# Reshaping an antibody Fv against an ArnR1-like winged helix-turn-helix domain

An isoleucine sits in a short loop between two helices of the target, an ArnR1-like winged helix-turn-helix domain-containing protein from Nitrososphaerota. Both chains of the starting antibody Fv close around it, while their outer loops reach charged residues on either side.

Target sequence: MSEESIGDKFLRKLYEKTVKNGIESIDRDEIGNEIGMINMQMDNLIDELTSDGYIKKKGRTKIYLTDNGRKRAEF

Starting Fv: VH: QVQLKQSDAELVKPGASVKISCKASGYTFTSYYLHWVKQKPEQGLDWIGYIDPGKGDTKYNEKFKDKVTLTADKSSSTASMHLNSLTSEDSAVYFCKRYETGTDYWGQGTTLTVSS VL: DILMTQSHKFMSTSVGDRVSITCKASQDVRNWLAWYQQKPGRSPKVLIYSASKRATGVPDRFTGSGSGTDFTLTISNVQSEDLTDYFCQQTYGNQLTFGVGTKLELK

In silico complex, binder last:
């Protein structure tokens, strides 16, 4: 009965845009705009997922999955 | 098919409270924020706020935070907007919407008329 | 709040023409800008998201451009069904805001 959360959806899209395409990192705006988030929602989610160890920030706007993030995105 | 079905039009007296519902179908309810928007006749759109149906977290436009309470019931895939202390300024069409890249899903709108 | 200004509340055009509707944000919203169409008595419908990306099922004659503060919706080869209302919306700030709209009318 477990349902996909918004966080799960974000990580899955990040995995599709990076790991599946052989790209290490991507601009966060590309993910947020693709799944229909507003910028403030995306900022909050990225801070949460970063704090929880699922993603890391690179430069001003790029993000990538950690090993734990990849594992969560695959399930 | 993604659908957002809103409750019927309401005619209420000033000072009353009302609940407008939005039943979602055809998608995973907890995977998308649900937004609420107000539209008065001959006027633009006012964003009311959103809810994360999975966590229950909400965000309100400052001008509505004392007027509106947003809730979501995961078991029925239904989001609700509660408006209190109604005045004629609350008369409007209210929409729920799900924002998604490449497409947008809106409820059909619920007309609220506050009249003495 | 980020103010969204549509300088023309009304614009006149003819079927087959090219028309551009503008929207200006009071602050940089990068590409977090959407354009909506709304016909009388109907819910709004997204035309453009991310400033320039066309929504699913939207005809090629609708084109979005701009970034930062200045945005344009261009309709080429205007059709009779296009003679309705258009709103911009920013999704960058802490409070979402819409432009007041531009009504496209038959000349």
């Amino acid at each position: 009965m477990s349902e996909e959360s918004i966080g799960d959806k974000f990580l899955r899209k990040l995995y599709e845009k990076t790991v599946k395409n052989g790209i290490e990192s991507i601009d966060r705006d590309e993910i947020g705009n693709e799944i229909g988030m507003i910028n403030m929602q995306m900022d909050n989610l990225i801070d949460e997922l970063t704090s929880d160890g699922y993603i890391k920030k690179k430069g001003r706007t790029k993000i990538y999955l950690t090993d734990n993030g990849r594992k969560r995105a695959e399930f | 098919q993604v659908q957002l079905k809103q409750s019927d039009a309401e005619l209420v007296k000033p000072g009353a409270s009302v609940k407008i519902s939005c039943k979602a179908s055809g998608y995973t309810f907890t995977s998308y924020y649900l937004h609420w928007v107000k539209q008065k006749p001959e006027q633009g759109l006012d964003w009311i706020g959103y809810i994360d149906p999975g966590k229950g977290d909400t965000k309100y436009n400052e001008k509505f935070k004392d007027k509106v309470t947003l809730t979501a019931d995961k078991s029925s895939s239904t989001a609700s907007m509660h408006l209190n202390s109604l005045t004629s300024e609350d008369s409007a069409v209210y929409f729920c919407k799900r924002y998604e890249t490449g497409t947008d899903y809106w409820g059909q709108g619920t007309t609220l008329t506050v009249s003495s | 709040d980020i103010l969204m200004t549509q300088s023309h509340k009304f614009m006149s055009t003819s079927v087959g023409d090219r028309v551009s509707i503008t929207c200006k944000a009071s602050q940089d919203v990068r590409n977090w800008l959407a354009w909506y169409q709304q016909k009388p008595g109907r819910s709004p419908k997204v035309l453009i998201y991310s400033a320039s990306k066309r929504a699913t099922g939207v005809p090629d004659r609708f084109t979005g451009s701009g970034s930062g503060t200045d945005f344009t919706l261009t309709i080429s080869n205007v059709q009779s069904e296009d003679l309705t209302d258009y709103f911009c919306q920013q999704t960058y700030g802490n409070q979402l805001t819409f432009g007041v709209g531009t009504k496209l009318e038959l000349k």

All structures and outcomes here are computed rather than measured, with each sequence change judged from its predicted interface. Binder residues carry the label HC (heavy chain) or LC (light chain), and unlabelled residues belong to the target. Numbering runs sequentially along each chain and follows no antibody scheme. Each step makes replacements in the incumbent, the best design so far.

## Step 1: HC Y99F and HC T101D

Both positions lie in CDR-H3. HC Tyr99 rests on Gly36, and HC Thr101 hydrogen-bonds to the backbone of Asn33, Glu34 and Ile35. Introduce the pair and what you get is a large improvement in predicted binding, so both are carried forward.

HC Phe99 lies against Glu34. HC Asp101 keeps a backbone hydrogen bond to Glu34 and, despite nearing that like charge, forms a salt bridge with Lys13. The new ion pair may help, as may shedding a hydroxyl that is costly to bury.

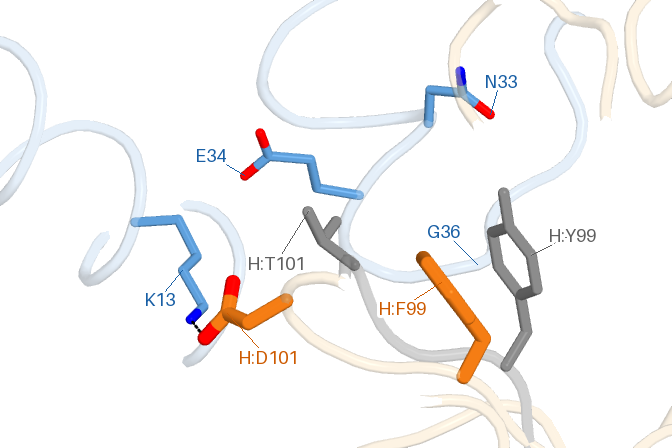
HC T101D and Y99F near Lys13, Asn33, Glu34 and Gly36, with the old binder laid onto the new pose, old side chains gray, new ones orange and target residues blue. Each close-up shows one of several predicted models, with close polar atoms joined by dashes; the text follows the consensus of the predictions, so the two can differ.

## Step 2: HC T28R and HC S31N

In CDR-H1, HC Thr28 touches Glu4, while HC Ser31 hydrogen-bonds to both Glu4 and Lys9. This variant is predicted to engage the target far less strongly than the incumbent does, and is dropped.

The model cannot place it reliably, so there are no new contacts to interpret. Possibly this close-fitting edge has no room for larger side chains.

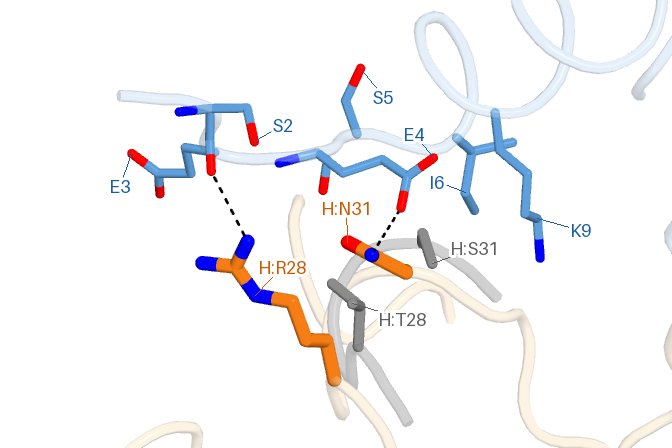
HC S31N and T28R beside Glu3, Glu4, Ile6 and Lys9.

## Step 3: HC Y32H, HC Y33F and LC R30Q

HC Tyr32 leans on Lys9. HC Tyr33 covers Ile6, Met37 and Gln41, hydrogen-bonding to the last. In CDR-L1, LC Arg30 pairs with Asp29 and hydrogen-bonds to Asn39. With these replacements in place, the binder underperforms the incumbent in the prediction.

Both new rings keep their packing, but the Gln41 hydrogen bond goes, and LC Gln30 finds no steady partner. Giving up the Asp29 salt bridge is a plausible cost.

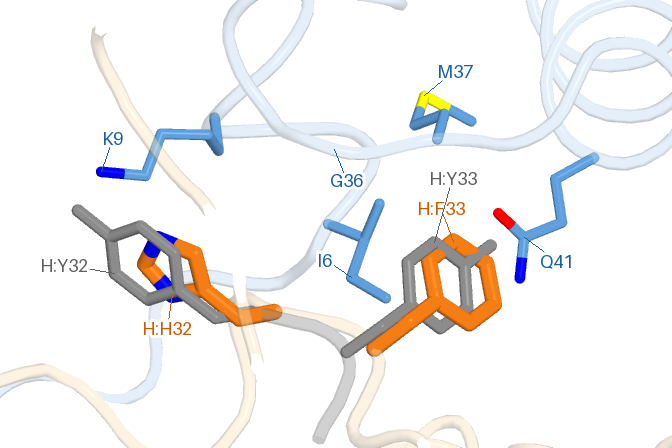
HC Y33F and Y32H with Ile6, Lys9, Met37 and Gln41.

## Step 4: LC N31G and LC Y49L

LC Asn31 grazes Asp29 and Asn33, and LC Tyr49, a framework residue, just reaches Glu34. The computed effect of the pair on binding is detrimental, and neither is kept.

Both smaller residues fall out of contact. Elsewhere, HC Phe99 leaves Glu34 and HC Glu100 loses a salt bridge to Lys13, which suggests that these peripheral residues help position CDR-H3.

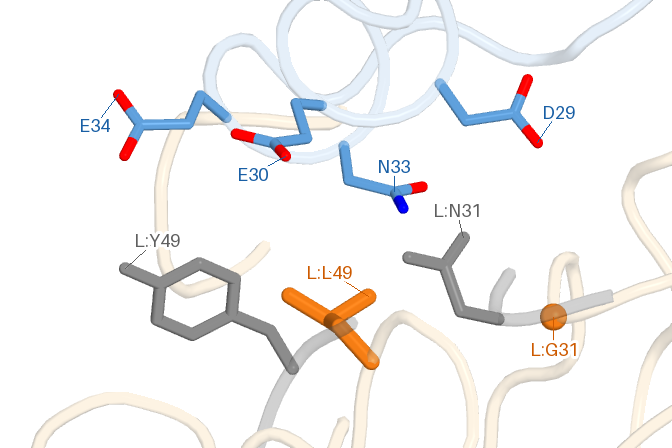
LC N31G and Y49L facing Asp29, Glu30, Asn33 and Glu34.

## Step 5: HC Y50F and HC F99Y

HC Tyr50, in CDR-H2, sits against Ile38 and hydrogen-bonds to Gln41, while HC Phe99 contacts Glu34. The modelled grip of this variant loosens sharply, so the incumbent stays.

HC Phe50 touches the same residues without the hydrogen bond. HC Tyr99 spans Glu34 and Gly36, and HC Glu100 again parts from Lys13. One hydroxyl is removed and another added, and either change could be responsible.

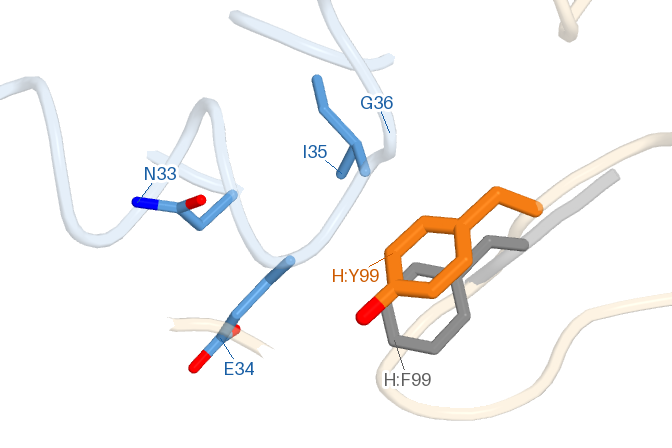
HC F99Y against Asn33, Glu34, Ile35 and Gly36.

## Step 6: HC D52N and LC N94D

HC Asp52 in CDR-H2 touches Ile6, and LC Asn94 in CDR-L3 touches Met40. Introduce this exchange of acid and amide and the result is a decline in predicted binding, so the pair is set aside.

Each new residue keeps its old neighbour. Lys9 shifts from HC Ser31 toward HC Tyr32 and HC Glu100, but the contacts offer no clear explanation.

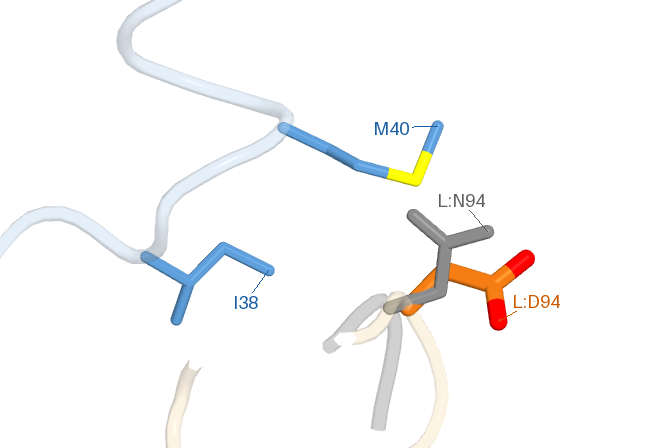
LC N94D next to Ile38 and Met40.

## Step 7: HC F99Y and LC Y92H

HC Phe99 lies on Glu34, and LC Tyr92 in CDR-L3 lies on Asn39. The variant is expected to engage the target much less strongly than the incumbent does, and is discarded.

LC His92 still meets Asn39, whereas HC Tyr99 moves to Gly36. A second large loss involving this tyrosine casts suspicion on its hydroxyl.

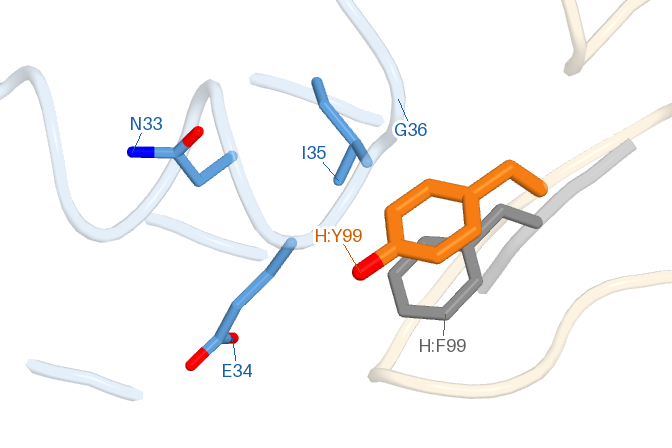
HC F99Y beside the target stretch from Asn33 to Gly36.

## Step 8: HC Y32F and LC R30E

HC Tyr32 contacts Lys9, and LC Arg30 holds Asp29 and Asn39. With both replacements in place, the binder falls far short of the incumbent in the model.

HC Phe32 stays on Lys9, but LC Glu30 now sets a negative charge beside Asp29. Nearby, LC Trp32 loses its hydrogen bond to Asp29 and its contact with Gly32. Repulsion probably unsettles this part of CDR-L1.

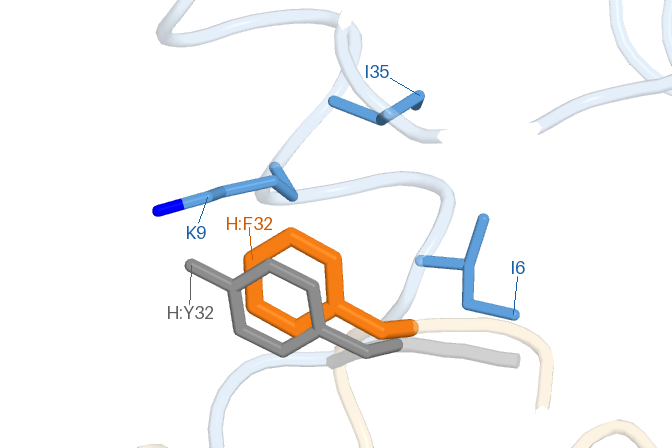
HC Y32F near Ile6, Lys9 and Ile35.

## Step 9: HC D52W and HC D101K

HC Asp52 abuts Ile6, while HC Asp101 pairs with Lys13 and bonds to the Glu34 backbone. The predicted effect on binding is strongly detrimental, and the incumbent stands.

No dependable pose emerges. Tryptophan may be too bulky beside Ile6, and a lysine near Lys13 may be repelled, but both ideas are conjecture.

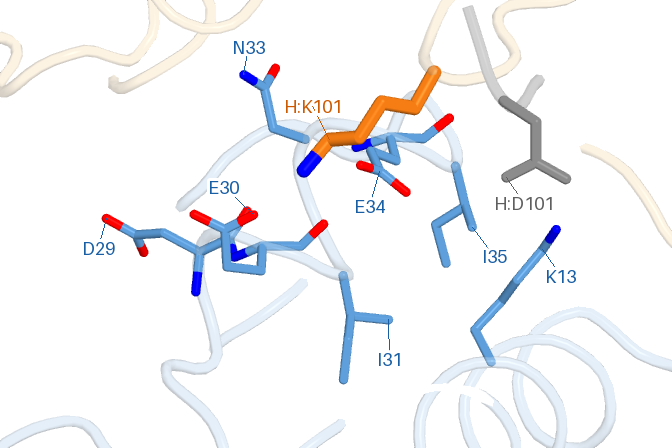
HC D101K near Lys13, Glu30, Asn33 and Glu34, with the variant laid onto the earlier design's pose.

## Step 10: HC E100D, LC N94D and LC L96A

HC Glu100 in CDR-H3 forms a salt bridge with Lys13. In CDR-L3, LC Asn94 meets Met40 and LC Leu96 meets Ile38. The computed grip tightens, and all three replacements join the incumbent.

HC Asp100 pairs with both Lys9 and Lys13 and touches Ile35, although it approaches Glu34 and HC Asp101 gives up Lys13. LC Asp94 remains on Met40, and LC Ala96 only brushes Ile38. The shorter acid may suit the two lysines better, but its contribution is not isolated.

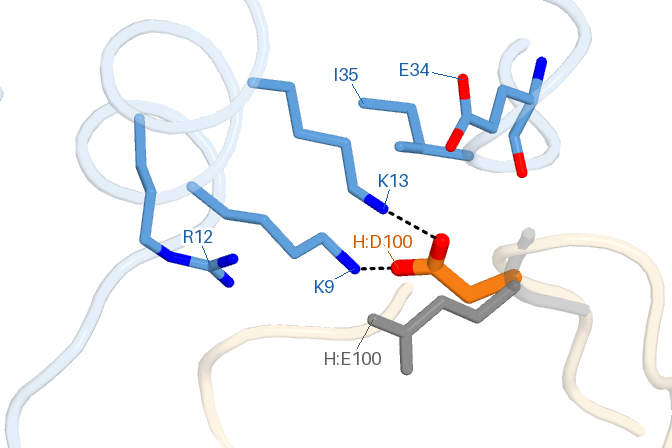
HC E100D among Lys9, Lys13, Glu34 and Ile35.

## Step 11: HC D100N and LC T91N

HC Asp100 bridges Lys9 and Lys13. LC Thr91, in CDR-L3, presses on Ile38 and shares a backbone hydrogen bond with Asn39. Introduce asparagine at both sites and predicted binding declines, so neither is retained.

HC Asn100 offers Lys9 only a neutral hydrogen bond, and LC Asn91 keeps the backbone link but leaves Ile38. Lost charge pairing and lost packing are both credible causes, even though HC Asp101 recovers Lys13.

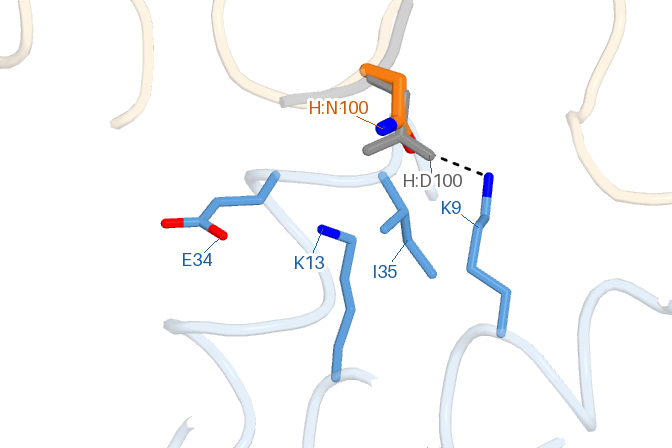
HC D100N with Lys9, Lys13, Glu34 and Ile35.

## Step 12: HC Y33L and HC T103I

HC Tyr33 lies across Ile6, Met37 and Gln41, while HC Thr103 in CDR-H3 has no stable contact with the target. This variant is predicted to engage the target more strongly than the incumbent does, and takes its place.

HC Leu33 covers the same patch, and HC Ile103 remains out of contact. HC Tyr32 gains a hold on Lys9, while HC Asp100 releases Lys13 and Ile35. Leucine may fit this largely nonpolar surface better than a ring, or the isoleucine may act indirectly on loop shape.

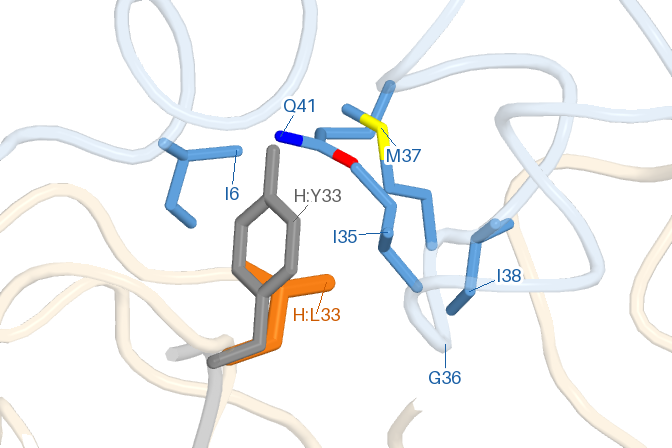
HC Y33L against Ile6, Met37, Ile38 and Gln41.

## Step 13: LC R30K, LC W32Y and LC Y49I

LC Arg30 pairs with Asp29, and LC Tyr49 skims Asn33 and Glu34. LC Trp32 hydrogen-bonds to Asp29 and spreads over Gly32, Asn33, Ile38, Asn39 and Met42. With these replacements in place, the modelled binder underperforms the incumbent by a wide margin.

LC Lys30 preserves the salt bridge but nears Arg60, and LC Ile49 loses touch. LC Tyr32 adds a hydrogen bond to Asn39 yet no longer covers Gly32 or Ile38. The broad indole surface may be worth more than that added bond.

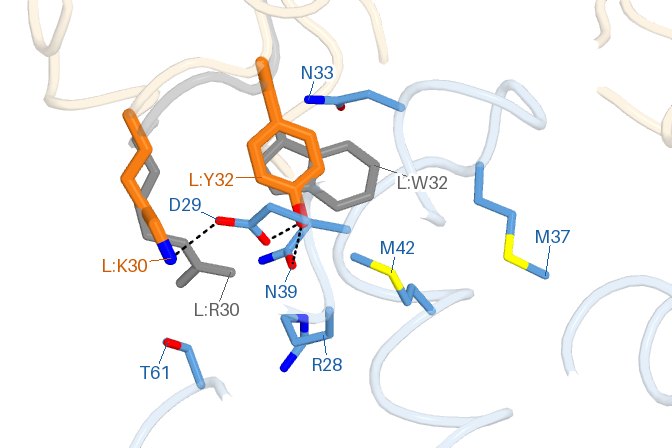
LC W32Y and R30K near Asp29, Asn33, Asn39 and Met42.

## Step 14: HC F99Y and LC T91Y

HC Phe99 now rests on Glu34 and Gly36, and LC Thr91 contacts Ile38 and the Asn39 backbone. The effect on computed binding is severely detrimental, and both replacements are rejected.

HC Tyr99 keeps the same neighbours. LC Tyr91 retains the backbone bond but trades Ile38 for a hydrogen bond to Asn33. That trade may be costly, although HC F99Y has accompanied large losses before.

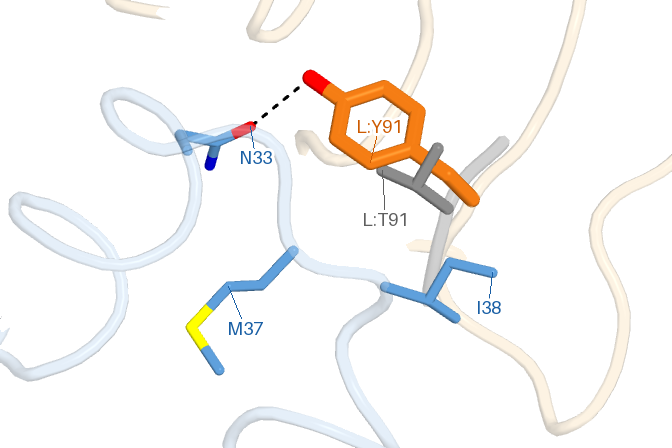
LC T91Y beside Asn33, Met37 and Ile38.

## Step 15: HC D101Y, LC R30Y and LC G93W

HC Asp101 bonds to the Glu34 backbone, close to its negative side chain. LC Arg30 pairs with Asp29, and LC Gly93 in CDR-L3 lightly touches Ile38 and Met40. The predicted grip loosens greatly, leaving the incumbent unchanged.

HC Tyr101 keeps the backbone bond and lies on Glu34, but LC Tyr30 merely grazes Arg60 and LC Trp93 merely grazes Ile38. Salt bridges to Asp29 and, from LC Lys53, to Glu30 disappear. The added rings seem a poor return for those ion pairs.

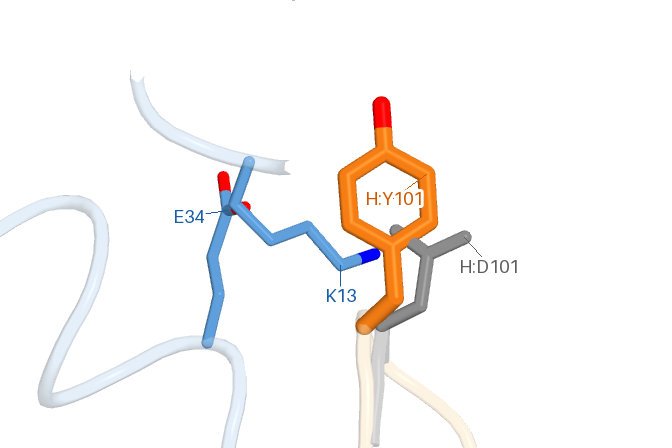
HC D101Y near Lys13 and Glu34.

## Step 16: HC Y50F, HC K55R and LC Y49F

HC Tyr50 contacts Ile38 and Gln41, HC Lys55 in CDR-H2 pairs with Glu48, and LC Tyr49 brushes Asn33 and Glu34. Introduce all three and what you get is essentially no shift in predicted binding, so the incumbent remains.

Each new residue keeps its predecessor's contacts, suggesting that rings and positive charge are what these sites need. The apparent tolerance of HC Y50F also points toward HC F99Y as the liability in step 5, though the surrounding sequence has since changed.

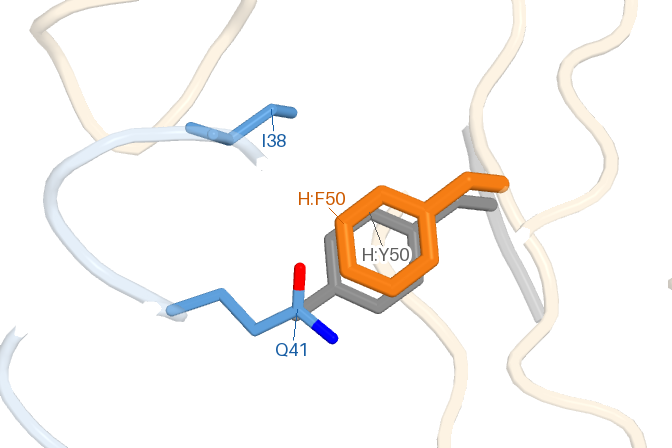
HC Y50F against Ile38 and Gln41.

## Step 17: HC T30D and LC T91V

HC Thr30 in CDR-H1 hydrogen-bonds to the Glu4 backbone, and LC Thr91 meets Ile38 and Asn39. The variant is modelled to engage the target far less strongly than the incumbent does, and is not kept.

HC Asp30 loses that bond and brings its charge close to Glu3, while HC Ser31 loses its bond to the Glu4 side chain. Repulsion at this acidic edge is a likely factor. LC Val91 also slips off Ile38, despite resembling threonine in shape.

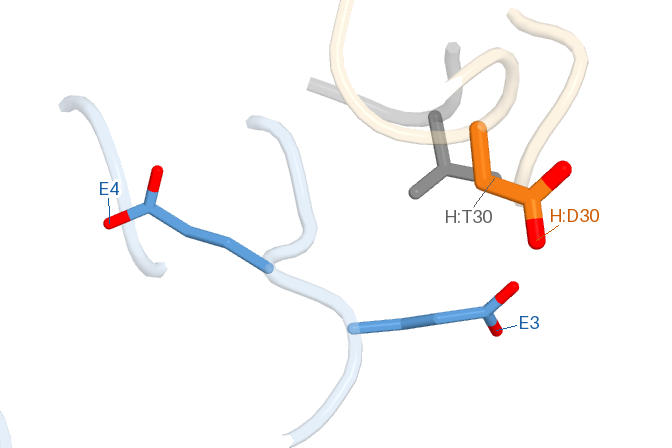
HC T30D next to Glu3 and Glu4.

## Step 18: HC F99Y, LC K53N and LC D94N

HC Phe99 covers Glu34 and Gly36, LC Lys53 in CDR-L2 pairs with Glu30, and LC Asp94 touches Met40. With these replacements in place, the binder trails the incumbent by a long way in the prediction.

LC Asn53 loses the target, and LC Asn94 only skims Ile38 and Met40. HC Tyr99 keeps its neighbours, yet every return to it has coincided with a large loss. A poorly accommodated hydroxyl would fit that pattern, though the replacement is never tested alone.

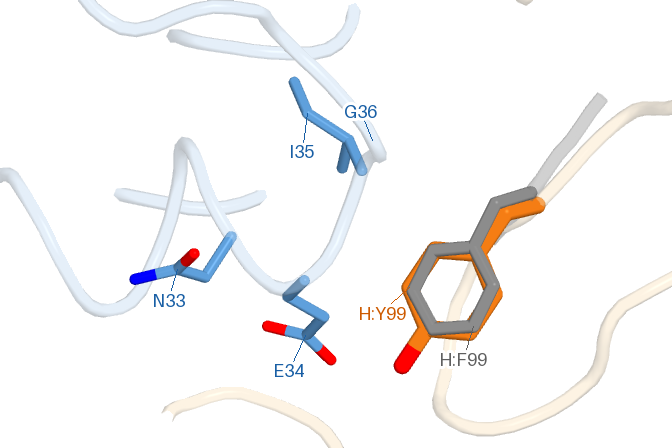
HC F99Y alongside Asn33, Glu34, Ile35 and Gly36.

## The resulting design

The best design is the one from step 12, carrying HC Y33L, Y99F, E100D, T101D and T103I with LC N94D and L96A. Its predicted binding is far better than that of the starting Fv, and its interface is modelled with confidence.

Final Fv: VH: QVQLKQSDAELVKPGASVKISCKASGYTFTSYLLHWVKQKPEQGLDWIGYIDPGKGDTKYNEKFKDKVTLTADKSSSTASMHLNSLTSEDSAVYFCKRFDDGIDYWGQGTTLTVSS VL: DILMTQSHKFMSTSVGDRVSITCKASQDVRNWLAWYQQKPGRSPKVLIYSASKRATGVPDRFTGSGSGTDFTLTISNVQSEDLTDYFCQQTYGDQATFGVGTKLELK

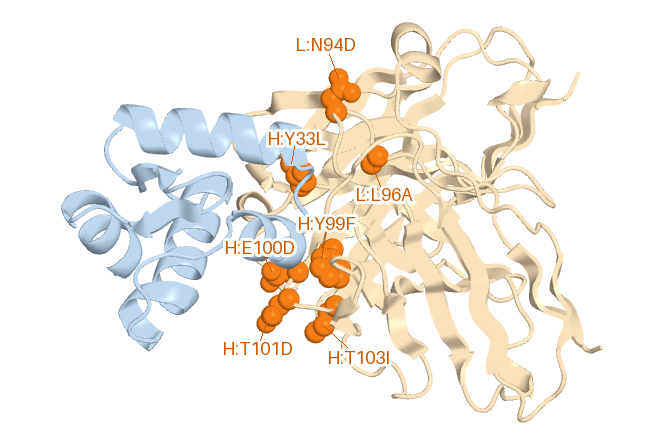
The whole final complex, with the target pale blue, the binder pale orange and side chains that differ from the start shown as orange spheres.

## What this target wants from a binder

These preferences are inferred from replacements made in groups. At the centre, the predictions favor close packing around Ile38 by LC Trp32, LC Thr91, HC His35, HC Trp47 and a tyrosine or phenylalanine at HC position 50. They favor leucine at HC position 33 over Ile6, Met37 and Gln41, and phenylalanine at HC position 99 over Glu34 and Gly36.

Around that centre, they favor complementary charge. CDR-H3 carries aspartates at HC positions 100 and 101, the first pairing with Lys9 and the second bonding to the Glu34 backbone. LC Arg30 answers Asp29, LC Lys53 answers Glu30, and lysine or arginine at HC position 55 answers Glu48. Small hydroxyl side chains at HC positions 30 and 31 suit Glu4.

The predictions disfavor tyrosine at HC position 99, acids facing Asp29 or Glu3, smaller side chains at LC positions 32 and 49, and replacements of LC Thr91 that abandon Ile38. Whether any of these designs really binds remains a question for experiment.